Scientist: The target is 4a-hydroxytetrahydrobiopterin dehydratase from Pichia sorbitophila: MSMNSNKAVREVLGKGAINELLLKLNYNRKNPTWKLVAYENTNKSGCCLESSLKFRNFSRTWDFLNSVAGVAHKAHHHPTIVTTYNQVSITTTTHDADNQVTMLDILLAEAINHEFDLLKEKQT

The starting nanobody, numbered sequentially along its chain, is: EVQLVESGGGLVQAGDSLRLSCTASGRIFDTRPTAWFRQAPGKEREFVSVINWKFGFTDYADSVRGRFSISADSAKNTVYLQMNSLKPEDTAVYYCAVTRDNGVLQRYGDEEFYHWGQGTQVTVSS

The predicted pose of the binder on its target:
């Protein structure tokens, strides 16, 4: 029985590679946009991708967050989400890659961008 | 509605090369991971290679890494599998497949792929 492996997506990306990927991820976008952020939290260090968003109201916020939950569930890769009323902060890192950014984080961010775009089309 | 058509299979000798093509009936490859799978007689279908062309990400099964190369031409809506240094154990029907959506793949199980081609036979003789 062959093993289905996706090990390459978990390889730690160097800062230069991340910056080039962020140019592609953020190309022609006002929202969402993503940045590389140093991550330090109780004996942990590393980096993550972060995006901050503001919505019209609570209902629109949770339409988006529910779609993000769906994407994360299918991906088996889960972001940190902090939300208050209509404001959202999303960060993603790969914990089992020493809390560094990998292709999983880039691909999750792109999937989140796609869900944002779909929701924006419905609201306009 | 999406239709995938593989071509380029054939009978070759060990050590030879072949290039497979997979053409889609719609503009689908630019955002969806596309993979090659293969199935030998009496065996389960197994993952061979995958590509995400937007970010230039590719991956391979260990059994073909270094010998096979996946690429895409989005203008032609076509994905290629260049197979070098072919071995008799590469004998199989090769299928191309795409995912249902733009999701992130962590595993390359065939359950993650929604649209499948009909396959092209590759036979490598000793």
């Amino acid at each position: 029985m062959s093993m289905n492996s996706n090990k390459a997506v978990r390889e730690v990306l160097g800062k230069g590679a991340i910056n080039e990927l962020l140019l592609k991820l953020n190309y022609n976008r006002k929202n969402p946009t993503w940045k590389l952020v140093a991550y330090e939290n109780t004996n942990k260090s590393g980096c993550c991708l972060e995006s901050s968003l503001k919505f019209r109201n609570f209902s629109r916020t949770w339409d988006f967050l529910n779609s993000v939950a769906g994407v994360a569930h299918k991906a088996h890769h889960h972001p940190t989400i902090v939300t208050t009323y209509n404001q959202v902060s999303i960060t993603t890192t790969t914990h089992d890659a020493d809390n560094q950014v990998t292709m999983l984080d880039i691909l999750l961010a792109e999937a989140i961008n796609h869900e944002f775009d779909l929701l924006k089309e419905k609201q306009t | 509605e999406v239709q995938l058509v593989e071509s380029g299979g054939g009978l070759v000798q060990a050590g030879d090369s072949l290039r497979l093509s997979c053409t889609a009936s719609g503009r689908i490859f630019d955002t969806r991971p596309t993979a090659w799978f293969r199935q030998a007689p009496g065996k389960e279908r197994e993952f061979v290679s995958v590509i995400n062309w937007k970010f230039g990400f590719t991956d391979y099964a260990d059994s073909v890494r270094g010998r096979f190369s996946i690429s895409a031409d989005s203008a032609k809506n076509t994905v290629y599998l260049q197979m070098n240094s072919l071995k008799p154990e590469d004998t199989a029907v090769y299928y191309c497949a795409v995912t249902r959506d733009n999701g992130v793949l962590q595993r390359y199980g065939d359950e993650e792929f929604y649209h499948w081609g009909q396959g092209t036979q590759v036979t490598v003789s000793s």

Colleague: All structures and binding outcomes here come from computed models of the complex and their scoring, not from measurement.

Scientist: What does Y108T do in the binder's CDR3?

Colleague: It is predicted to bind more weakly. Y108 lies against target N4, S5 and N6 and hydrogen-bonds to N6. Threonine probably lacks that reach, though the variant has no reliable pose to confirm it.

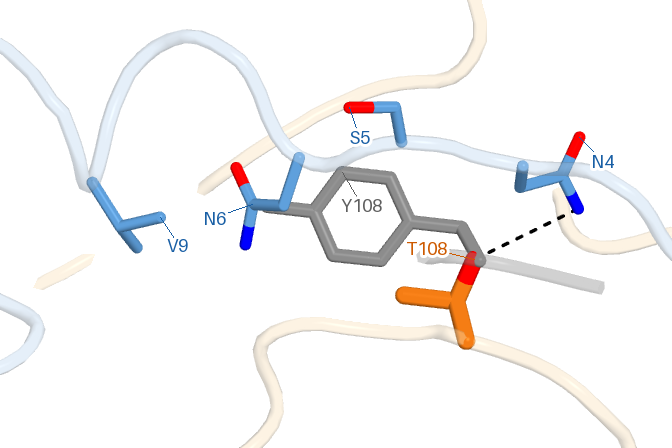
Y108T near target N4, S5, N6 and V9, with the old side chain gray, the new one orange and target residues blue. Here and below, any dashes link polar atoms that lie close in one sampled model; the text follows the consensus of the predictions, so the two can differ.

Scientist: And I28T, in CDR1?

Colleague: The score is essentially unchanged. Neither residue makes lasting contact with the target, so the starting design remains the template.

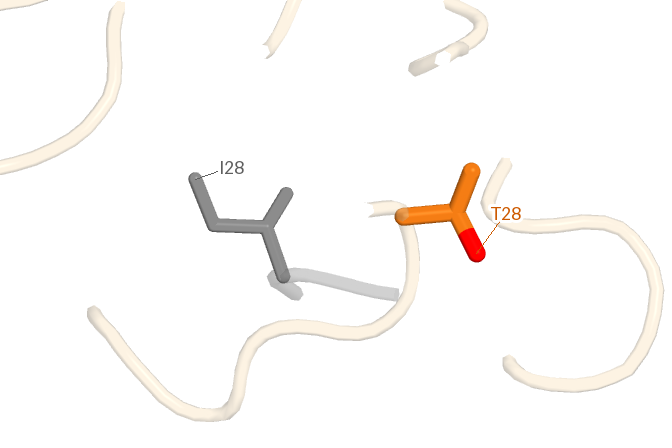
I28T, with the old binder laid onto the new pose and no target residue close enough to draw.

Scientist: How about F55K/G109E?

Colleague: That is a large predicted loss, with no dependable pose. In CDR2, F55 sits against target L21, K24, L25, M103, I106, L107 and E110, while G109 in CDR3 has no stable contact. A charged lysine probably suits that mostly hydrophobic patch poorly, but the two substitutions cannot be separated.

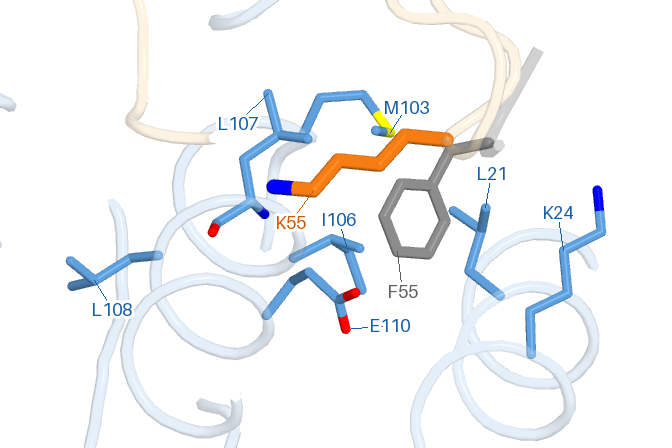
F55K near target L21, K24, M103, I106, L107 and E110, with the variant laid onto the earlier design's pose.

Scientist: What about G103S in CDR3?

Colleague: It is superior by the score and becomes the template. The contacts don't explain why: neither residue consistently touches the target, and binder Y108 loses its contact with target S5. Serine may restrain a loop that glycine leaves flexible.

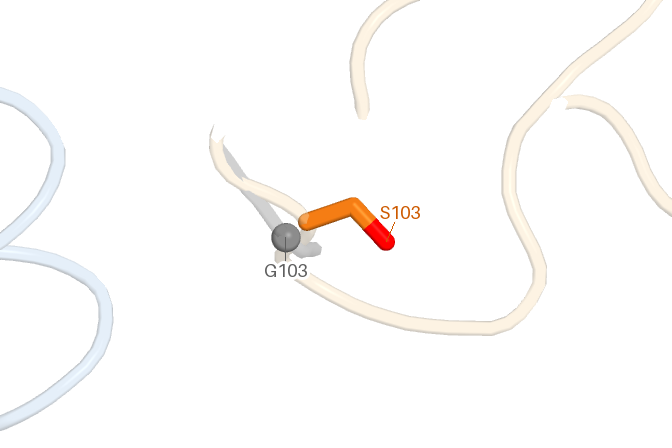
G103S, with no target residue close enough to draw.

Scientist: What happens with F57M in CDR2?

Colleague: The variant is predicted to bind much more weakly. F57 covers target A8, V9 and M103. Methionine keeps V9 and M103 and reaches L107, but gives up A8, while binder Y108 picks up target N4. A flexible chain may be a poor replacement for a flat ring here.

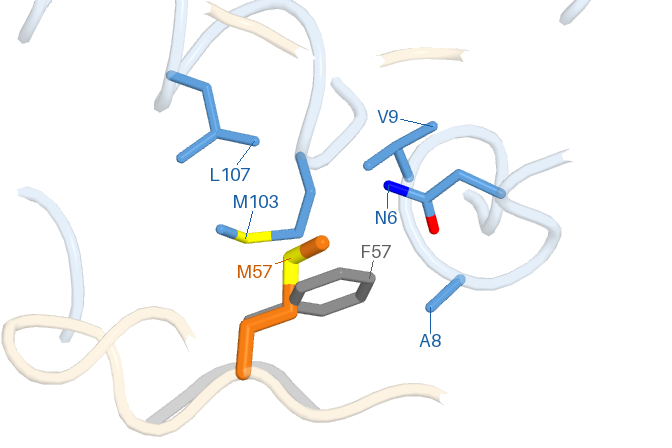
F57M beside target A8, V9, M103 and L107.

Scientist: And D59I/N102D?

Colleague: The pair is far inferior by the score. In CDR2, D59 grazes target N6 and A8, whereas isoleucine rests on S5. In CDR3, N102 lies against target H114, which aspartate only brushes. The new negative charge could be unwelcome near target E115, but either substitution might be responsible.

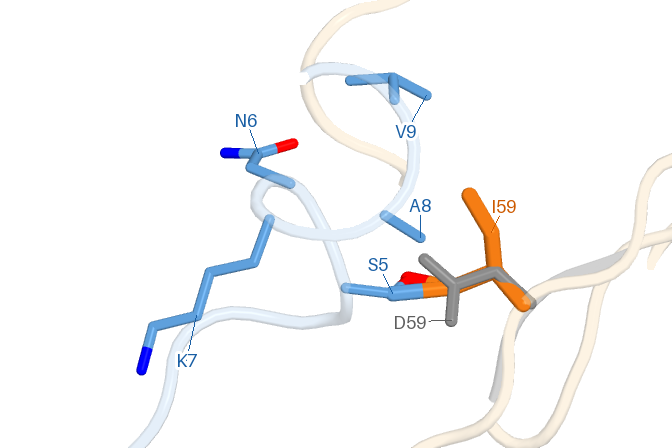
D59I beside target S5, N6 and A8.

Scientist: How does F57Y fare?

Colleague: It gives a predicted loss. Tyrosine holds target V9 and M103 but loses A8, although binder S103 gains a hydrogen bond to target K74. The added hydroxyl may fit poorly on this nonpolar surface.

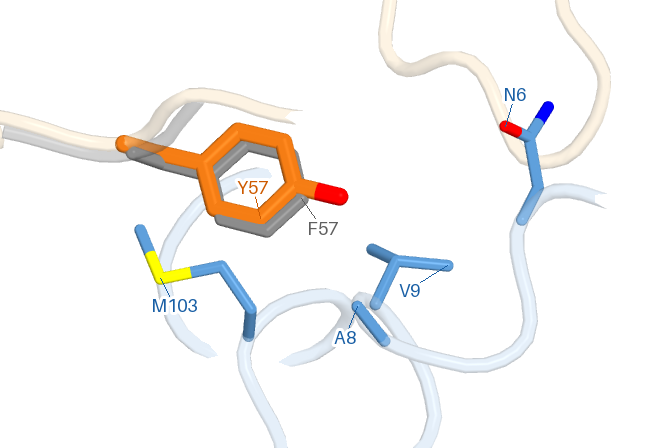
F57Y beside target A8, V9 and M103.

Scientist: What does P33F do in CDR1?

Colleague: It is predicted to bind more tightly, so the template now carries G103S/P33F. Proline makes no lasting contact, whereas phenylalanine reaches target L107, plausibly extending the hydrophobic interface. Binder T31 also meets target E110, and the gain comes despite binder D101 losing its salt bridge to target K74.

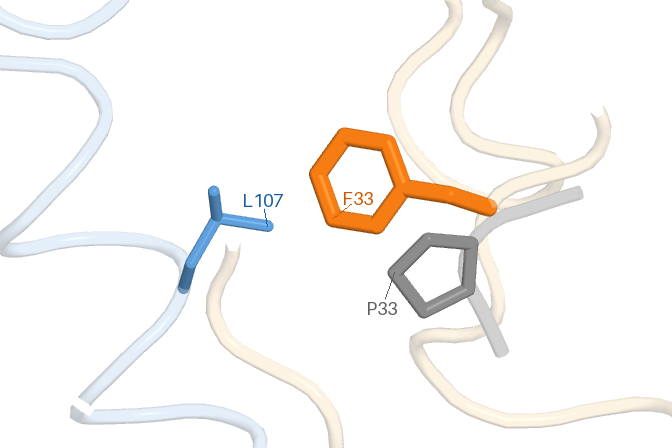
P33F beside target L107.

Scientist: What about F57W/D101T?

Colleague: The result is about level by the score, and the template stays. Tryptophan covers target A8, V9 and M103, as phenylalanine does. In CDR3, threonine loses the contact D101 makes with target H114, and binder framework residue F47 leaves target N4. The larger ring seems tolerated, though opposing effects could be cancelling.

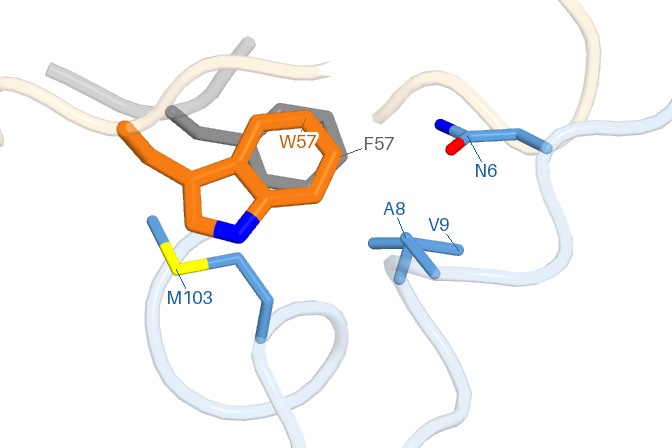
F57W beside target A8, V9 and M103.

Scientist: And F57I?

Colleague: The predicted loss is large. Isoleucine touches target M103 and L107 but leaves A8 and V9. Elsewhere, binder K54 gains a backbone hydrogen bond with target K24 and binder Y108 regains target S5, but binder F55 loses target K24 and L25, and binder F47 loses target N4. The branched side chain appears to unsettle its neighbours' fit too.

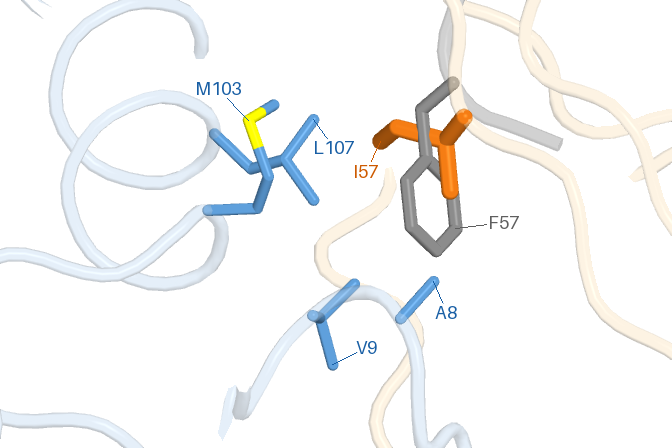
F57I beside target A8, V9, M103 and L107.

Scientist: How does D30L/F57L compare?

Colleague: It is inferior by the score. Position 30 in CDR1 has no stable contact either way, and leucine at 57 retains only target A8. Binder K54 and Y108 make the same new contacts as with F57I, while binder T31 loses target E110. Reduced coverage at 57 is the likelier cause, though it isn't isolated.

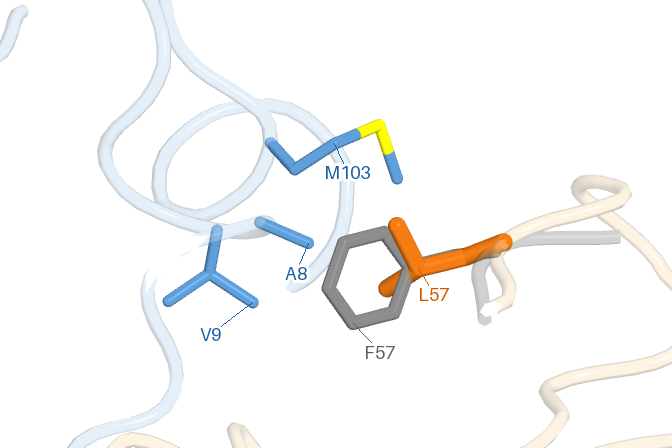
F57L beside target A8, V9 and M103.

Scientist: What comes of N52W/F55N, both in CDR2?

Colleague: Much weaker binding is predicted, and the pose is uncertain. N52 only skims target L107, so tryptophan might crowd that spot. Asparagine at 55 puts a small polar group where the ring covers a broad, greasy patch. Either could account for the loss.

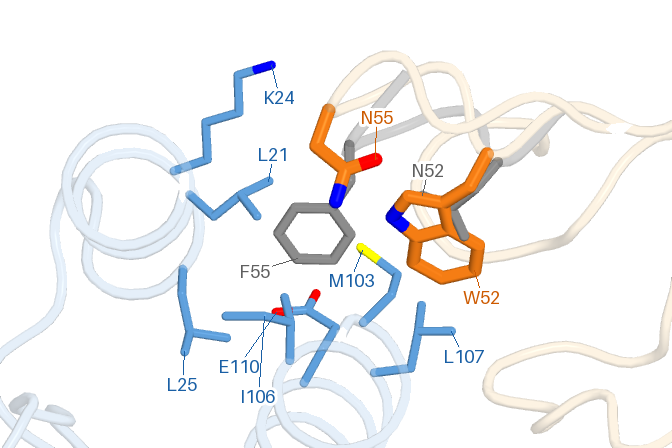
N52W/F55N near target L21, L25, M103, I106 and L107, with the variant laid onto the earlier design's pose.

Scientist: And F55I?

Colleague: That variant is predicted to bind more weakly. The ring's packing gives way to a backbone hydrogen bond with target K24. Binder R32 now contacts target A111 and forms a salt bridge with E110, while binder K54 and T31 lose their salt bridge and contact, respectively, with E110. Binder F47 also leaves target N4. Hydrophobicity alone seems insufficient at 55; the ring's size and shape probably matter.

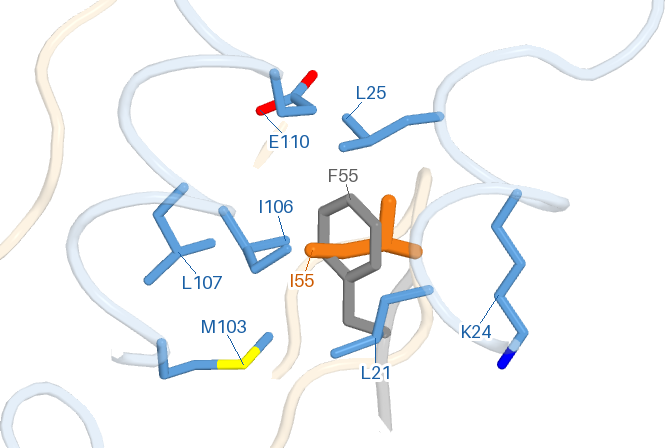
F55I near target L21, K24, L25, M103, I106, L107 and E110.

Scientist: What about F33W/L105K?

Colleague: By the score, it is far inferior. Tryptophan still meets target L107. In CDR3, L105 lightly touches target N6, V9 and L104, while lysine finds no stable partner. Binder F47 and N102 also lose target N4 and A111, respectively. Extra bulk at 33 or charge at 105 could be the cause.

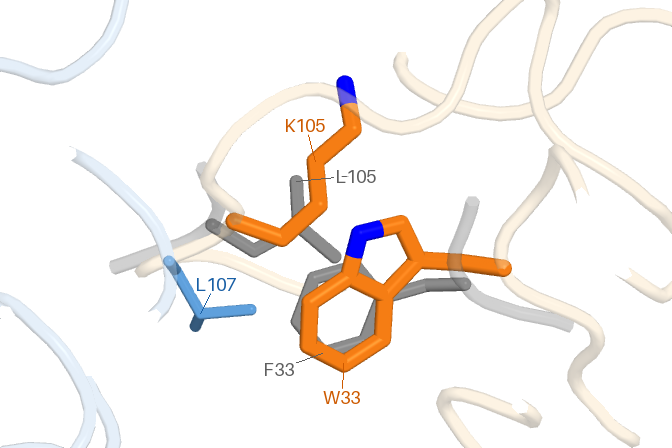
F33W/L105K, with target L107 drawn.

Scientist: And N52V/D101N?

Colleague: The pair brings a predicted gain and is carried forward. Valine rests against target L107, which N52 only skims, and asparagine at 101 keeps the contact with target H114. A compact nonpolar group plausibly suits the leucine, and removing a negative charge may help near target E115. Neither substitution can take the credit alone.

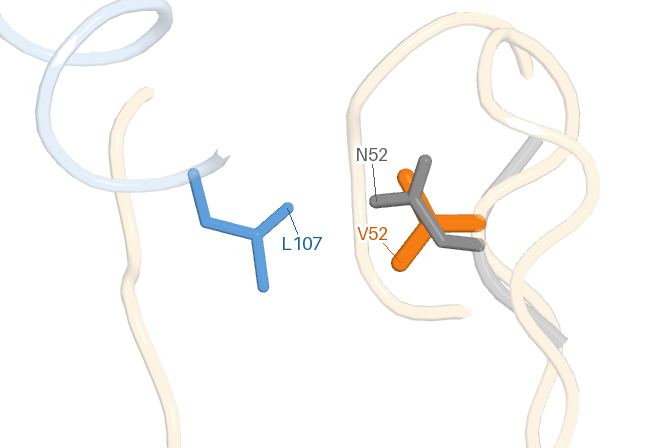
N52V beside target L107.

Scientist: Which design is best overall?

Colleague: The one carrying P33F/N52V/D101N/G103S, which has a confidently modelled interface and is predicted to bind much more tightly than the start: EVQLVESGGGLVQAGDSLRLSCTASGRIFDTRFTAWFRQAPGKEREFVSVIVWKFGFTDYADSVRGRFSISADSAKNTVYLQMNSLKPEDTAVYYCAVTRNNSVLQRYGDEEFYHWGQGTQVTVSS

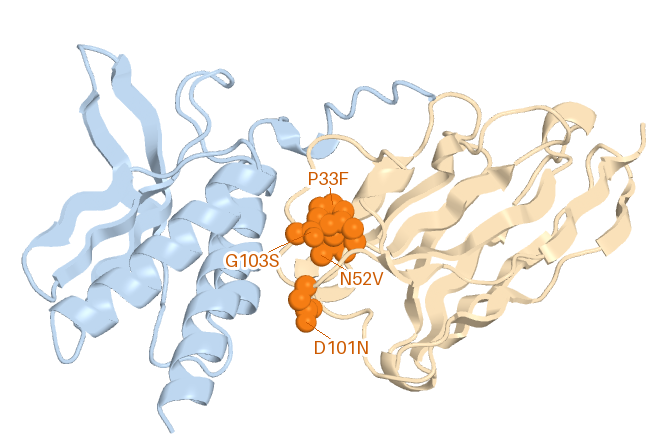
The final complex, with the target pale blue, the binder pale orange and the side chains that differ from the start as orange spheres.

Scientist: So what does this target want from a binder?

Colleague: The predictions favor nonpolar coverage of its helices. That means phenylalanine at binder 55, on the patch around target L21, L25, I106 and L107, and at 57, across target A8, V9 and M103, where tryptophan may also serve. Binder F33, V52 and V104 converge on target L107.

Polar contacts surround that core. Binder K54 pairs with target E110, and binder Q106 hydrogen-bonds to target R10 and the backbone of A75 and H76. Asparagines at binder 101 and 102 meet target H114, with 102 also hydrogen-bonding to E115. The models further favor tyrosine at binder 108, against target N6, and serine at binder 103.

They disfavor nonaromatic replacements at binder 55 or 57, tyrosine at 57 and threonine at 108. Lysine at 105, aspartate at 102, isoleucine at 59, glutamate at 109 and tryptophan at 33 or 52 also warrant caution, though each appears only alongside another substitution.